Q: The target is a putative ATP-dependent zinc protease domain-containing protein from Cyclobacterium, possibly just one domain of it.

Its sequence is: MEKTIIGRKEKIDLPEWNIIAINAKIDTGAYNCSIHATSVKEVIKDNRKELEVILLDPEDERYTGKTININNYKIKKVKNSFGQIEKRFLIKTMMTLGGQQFKAGFTLSDRGKMKNNVLLGRKILAGRFLVDVEKVNLTKAE

The starting 80-residue minibinder is: YFDYYFNQAKSPEQREFFRYVYDAVLRSGSPARRREMDRILREGVEQGEEPDDVMDDFYNEFEEVLSEEARALYERNFMR

A model of the two together, with the target as the first chain:
């Protein structure tokens, strides 16, 4: 199957988190996808570890302030913007991008001041998309 | 089922990293490390994990026995 062409920025949906048509930057210099979170807490409920996550921040129109409970997550070492290795939680959710729907992993960034709340890296691009750097929002049907 | 993920690697760097992990686990001479490698592979197949997820699990589990070259490869290509 031929790869779908997308722009350097696209609107995506994260329907399991009720985030619809959020701006995402395609970042081919990155491997990992990331999404901004204002709060991430590891908690124990019923003798099991879970995450309590509040995605985005109040300045984003998609922000709800709602806590999302996630019981299936991993920890991954990543490099921050200063070149330092840190650990971040990695969570998976369904993503709609370019007319395709698939599970995508997102590291949670708790540092808050990103220009783009969602970055999409090579992990989800490989095998699925070609990026036209001259275009934006090529595949948003509405 | 190392060969399954090795052959499904999405880049030469990912394939080389899988080779580094395999070699490190074998050179360690640790039956426990070999059993952990087999568990990660088996669970990855059972859960339908992509090679990228198995690669990250390998790094988390075996980082301490990887060569500096192997760690640098992962850091350079898969940590950002």
């Amino acid at each position: 199957m031929e790869k779908t062409i997308i722009g350097r920025k696209e609107k995506i949906d994260l329907p399991e988190w009720n985030i619809i048509a959020i701006n995402a930057k395609i970042d081919t210099g990155a491997y990992n996808c990331s999404i901004h979170a204002t709060s991430v807490k590891e908690v124990i409920k019923d003798n099991r570890k879970e995450l309590e996550v509040i995605l985005l921040d109040p300045e984003d129109e998609r922000y709800t302030g709602k806590t999302i409970n996630i019981n299936n997550y991993k920890i991954k070492k990543v490099k921050n913007s200063f070149g330092q290795i840190e650990k971040r939680f990695l969570i998976k959710t369904m993503m709609t991008l370019g007319g395709q729907q698939f599970k995508a992993g997102f590291t949670l960034s708790d540092r808050g001041k990103m220009k783009n709340n969602v970055l999409l890296g090579r992990k989800i691009l490989a095998g699925r998309f070609l990026v036209d750097v001259e275009k934006v929002n090529l595949t948003k049907a509405e | 089922y190392f060969d399954y993920y090795f052959n499904q690697a999405k880049s030469p760097e990912q394939r080389e990293f899988f080779r580094y992990v395999y070699d490190a686990v074998l050179r360690s001479g640790s039956p426990a490390r070999r059993r952990e490698m087999d568990r990660i592979l088996r669970e990855g197949v059972e859960q339908g994990e992509e090679p990228d997820d198995v690669m990250d699990d390998f790094y988390n589990e075996f980082e301490e026995v990887l060569s500096e070259e192997a760690r640098a490869l992962y850091e350079r290509n898969f940590m950002r």

What is the site like?

A: It spans lysine-rich strands bearing Lys74, Lys76, Lys77, Lys79 and Lys92, a loop with Tyr31 and Asn32, and the helical residues Arg122 and Lys123. All structures and binding effects here are computed, and would take experiments to confirm.

Q: What does the binder mutation Asp53His do in the first round?

A: Asp53, in helix 4, forms salt bridges with target Lys92 and Lys123. Histidine is predicted to diminish binding sharply. No reliable bound arrangement emerges, so the cause is unclear.

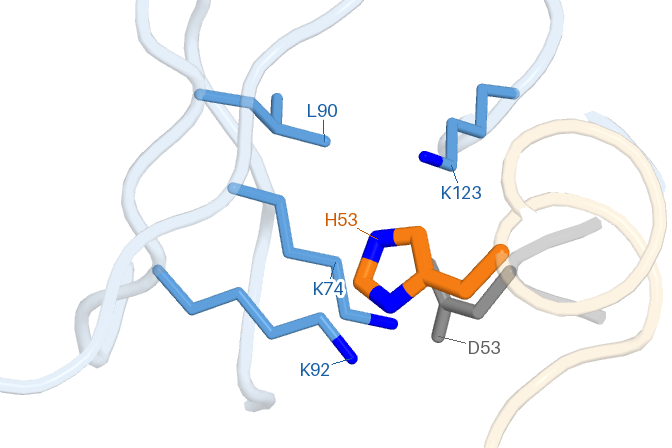
Asp53His is overlaid on the earlier pose near target Lys92 and Lys123, with the old side chain gray, the new one orange and target residues blue. Dashes in these pictures mark polar contacts in a single prediction; the text counts only contacts that most of the models share.

Q: And Arg80Tyr?

A: The binder's terminal Arg80 hydrogen-bonds to the backbone of target Gly29, Tyr31 and Asn32. Predicted binding hardly changes. Tyrosine loses the Gly29 bond and rests against target Lys79, while binder Met55 loses its packing on Tyr31. The backbone bonds to Tyr31 and Asn32 survive, perhaps explaining the tolerance.

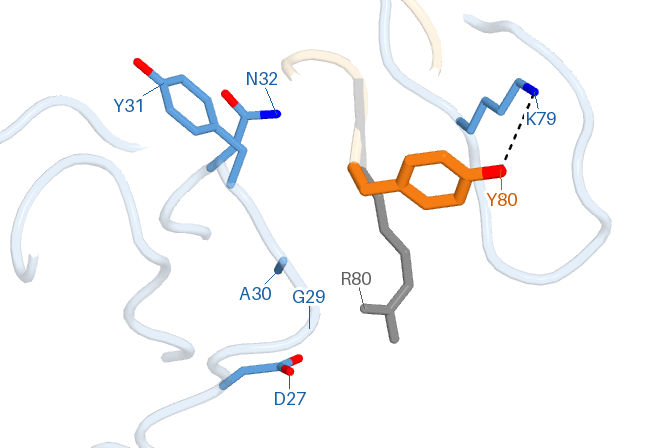
Arg80Tyr is shown with target Gly29, Tyr31, Asn32 and Lys79.

Q: What about Asp53Leu?

A: This replaces the aspartate bridging target Lys92 and Lys123. By the model, the variant is about as likely to bind, so the start remains the working design. Leucine lies against Lys92, and that packing may offset the lost charge.

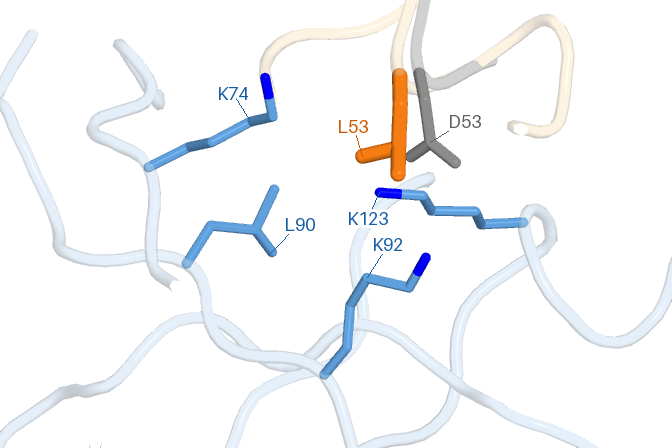
Asp53Leu is shown with target Lys74, Leu90, Lys92 and Lys123.

Q: How does Asp56Leu fare?

A: Asp56, in helix 4, touches target Lys76 and pairs with its charge and that of Lys123. Leucine is predicted to boost binding, and joins the working design. It packs against target Lys74 and Lys76, probably suiting their hydrocarbon stems, while binder Glu50 and Asp52 take up salt bridges to Lys123. Some contacts from binder Met55, Phe78 and Met79 are lost.

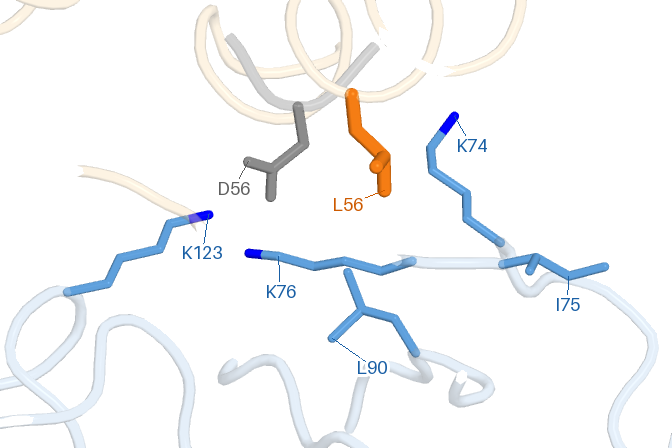
Asp56Leu appears with target Lys74, Lys76 and Lys123.

Q: What happens with Asp57Tyr?

A: Asp57, also in helix 4, has a salt bridge to target Lys74. The variant is far less likely to bind, by the model. It has no dependable placement, possibly because that charge pair helps position the helix.

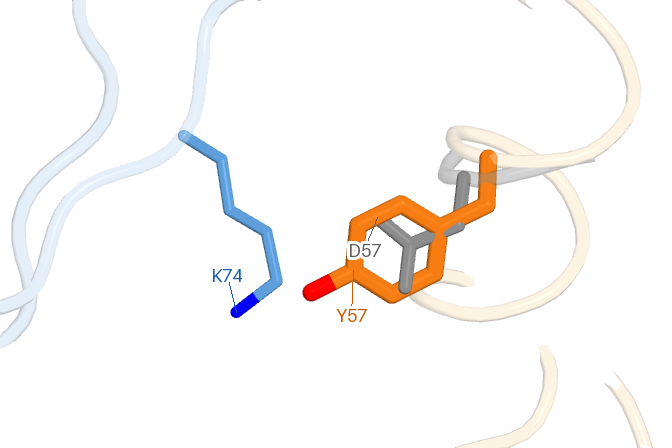
Asp57Tyr is shown with target Lys74.

Q: And Glu63Tyr?

A: Further along the helix, Glu63 pairs with target Lys77. The mutation is predicted to diminish binding. Tyrosine finds no lasting contact, so the salt bridge apparently goes uncompensated.

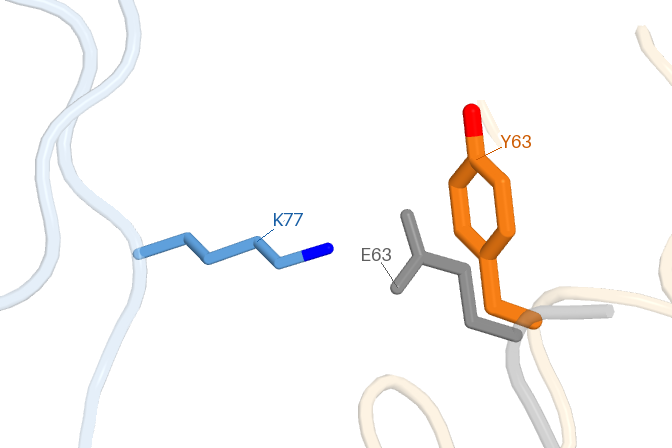
Glu63Tyr is shown with target Lys77.

Q: What does Glu49Tyr do?

A: Glu49, in a binder loop, forms a salt bridge with target Lys74. Predicted binding stays about level, and the mutation is not kept. Tyrosine leans on the same lysine, plausibly trading charge attraction for packing.

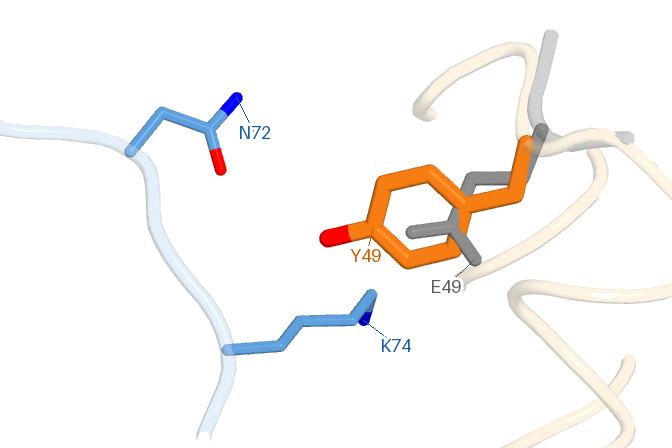
Glu49Tyr appears with target Asn72 and Lys74.

Q: How about Asp52Thr?

A: Asp52, in helix 4, nestles against target Tyr31 and Lys123, with a hydrogen bond to the first and a salt bridge to the second. By the model, threonine makes binding much less likely. It only hydrogen-bonds to Lys123, and a new bond from binder Tyr74 to target Lys76 seems too little to replace the charge and the hold on Tyr31.

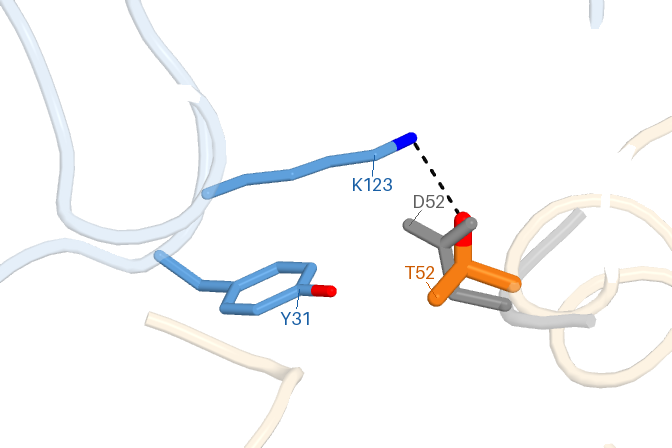
Asp52Thr is shown with target Tyr31 and Lys123.

Q: What comes of Leu56Phe?

A: Leu56 sits against target Lys74 and Lys76. Phenylalanine is predicted to diminish binding greatly. The model finds no convincing complex, perhaps because the ring is too bulky here.

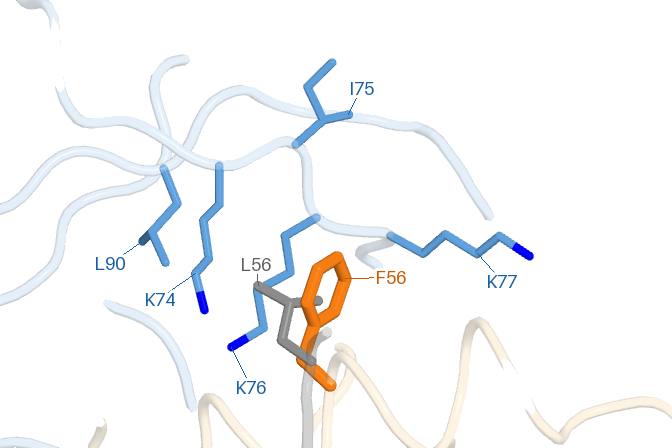
Leu56Phe appears with target Lys74, Ile75 and Lys76.

Q: And Leu56Gln?

A: The same leucine, against the same lysines, becomes a polar amide. This variant is also far less likely to bind, by the model, so leucine stays. Its placement is uncertain; glutamine may suffer from offering neither leucine's nonpolar surface nor aspartate's charge.

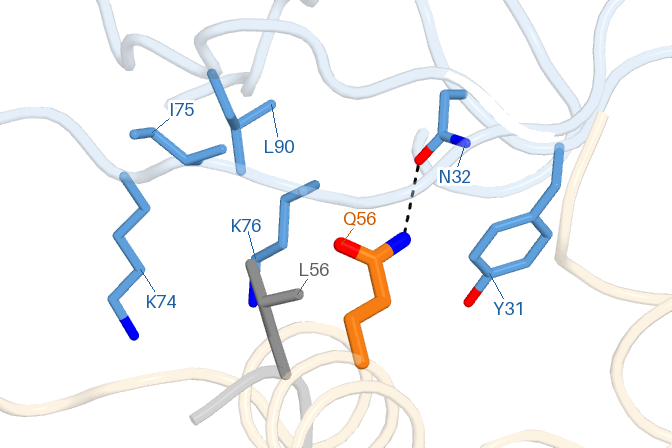
Leu56Gln is shown with target Lys74, Lys76 and Leu90.

Q: What does the round with Arg80Gln show?

A: In the working design, Arg80 shares a backbone hydrogen bond with target Tyr31 and lies near the similarly positive target Lys79. Glutamine is predicted to boost binding and is carried forward. It keeps the backbone bond and hydrogen-bonds to target Arg122, while binder Glu50 gains a salt bridge to target Lys92. Reduced repulsion may help, but tyrosine also removed the charge without benefit in the starting design, so the new contacts may matter too.

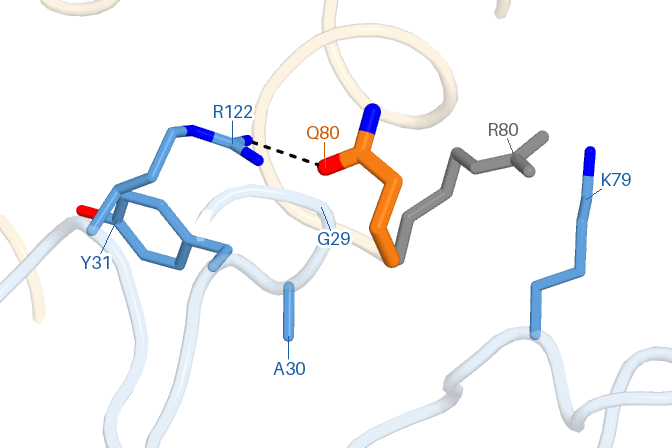
Arg80Gln appears with target Tyr31, Lys79 and Arg122.

Q: What about Glu49Ala?

A: Glu49 still pairs with target Lys74. With alanine, the design is less likely to bind, by the model. Alanine makes no stable contact, and binder Glu50 loses target Lys92, although binder Asp53 gains a backbone hydrogen bond to Lys74. Since tyrosine is tolerated, reaching Lys74 seems more important here than charge.

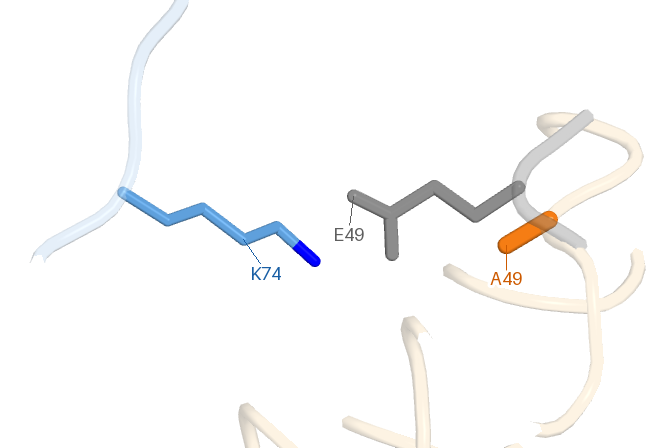
Glu49Ala is shown with target Lys74.

Q: How does Asn60Ile fare?

A: Asn60, in helix 4, hydrogen-bonds to the backbone of target Ile75. The swap is predicted to diminish binding severely. No trustworthy arrangement results, possibly because isoleucine's side chain cannot make that bond.

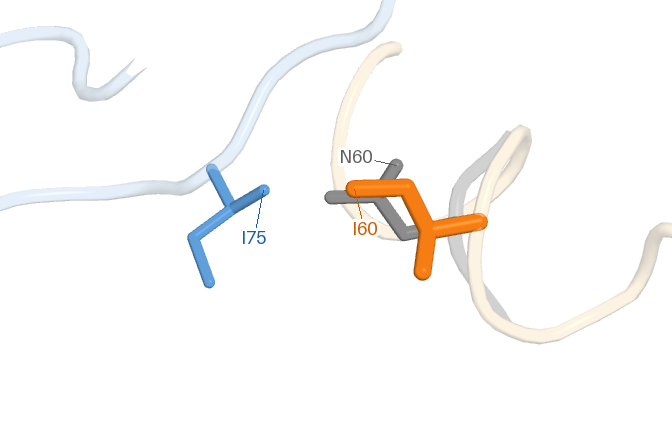
Asn60Ile is overlaid on the earlier pose beside target Ile75.

Q: And Asp57Ala?

A: This removes an acid paired with target Lys74. By the model, binding becomes much less likely. Alanine holds no contact, though binder Gln80 gains a backbone bond to target Asn32. With both small and large replacements faring badly, the lost salt bridge is the likely cause.

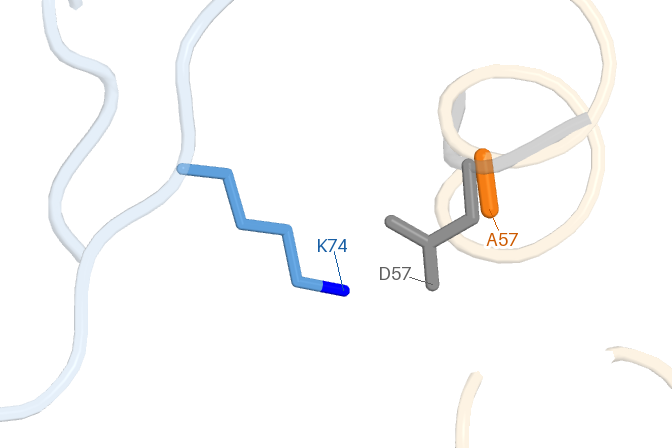
Asp57Ala appears with target Lys74.

Q: What happens with Met55Phe?

A: Met55, in helix 4, only grazes target Tyr31. Phenylalanine is predicted to diminish binding steeply. It makes no persistent target contact. Binder Glu50 loses target Lys92, while binder Asp53 gains bonds to target Lys74 and Lys123. These shifts do not explain so large a drop.

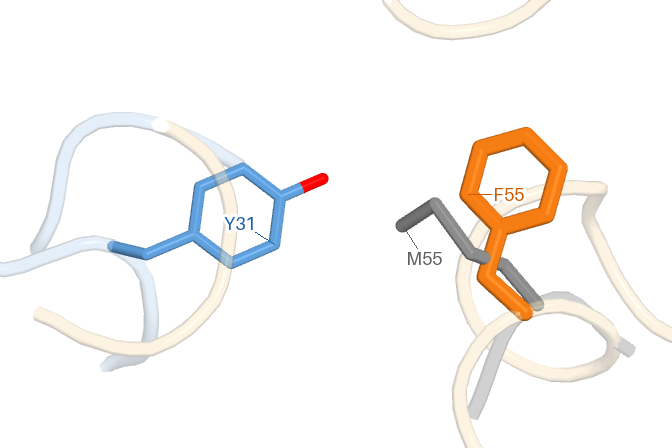
Met55Phe is shown with target Tyr31.

Q: What about Asp53Asn?

A: Asp53 now touches target Lys74 and forms a salt bridge with Lys92. The variant is far less likely to bind, by the model, and cannot be placed reliably. Charge loss alone is a doubtful explanation, since leucine is tolerated here, albeit in the starting design.

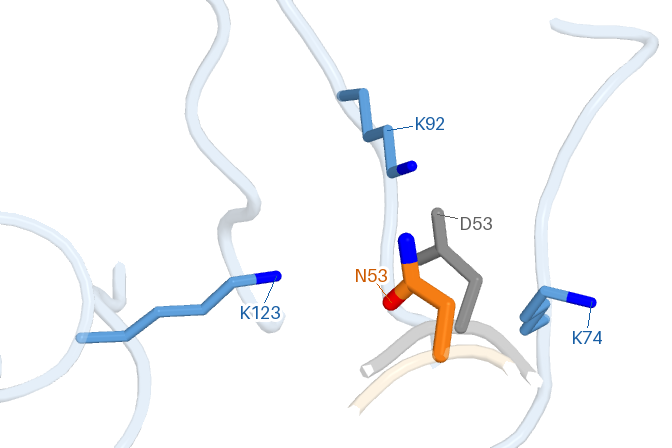
Asp53Asn appears with target Lys74, Lys92 and Lys123.

Q: Which design is best overall?

A: The one carrying Asp56Leu and Arg80Gln. By the model, it is far more likely to bind than the start, and its interface is predicted with confidence.

Its sequence is: YFDYYFNQAKSPEQREFFRYVYDAVLRSGSPARRREMDRILREGVEQGEEPDDVMLDFYNEFEEVLSEEARALYERNFMQ

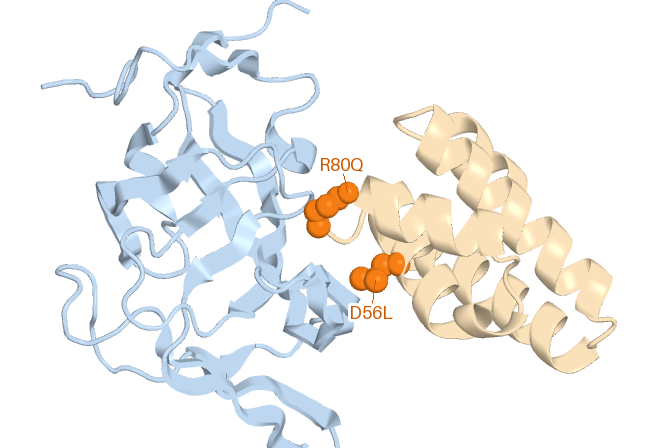
The final complex has the target in pale blue and the binder in pale orange, with Leu56 and Gln80 as orange spheres.

Q: What does this target want from a binder?

A: The predictions favor acids facing the target's lysines: Asp57 to Lys74, Glu63 to Lys77, Asp53 to Lys92, and Asp52 to Lys123 as well as Tyr31. They also favor leucine at binder position 56, asparagine at 60 to bond with the target backbone, a side chain at 49 long enough to reach Lys74, and glutamine at 80 to meet Arg122. Binder Glu50, Asn77, Phe78 and Met79 also make contacts, though no mutation tests them.

The predictions disfavor removing the acids at 52, 57 and 63, phenylalanine at 55 or 56, glutamine at 56, histidine or asparagine at 53, isoleucine at 60, and alanine at 49.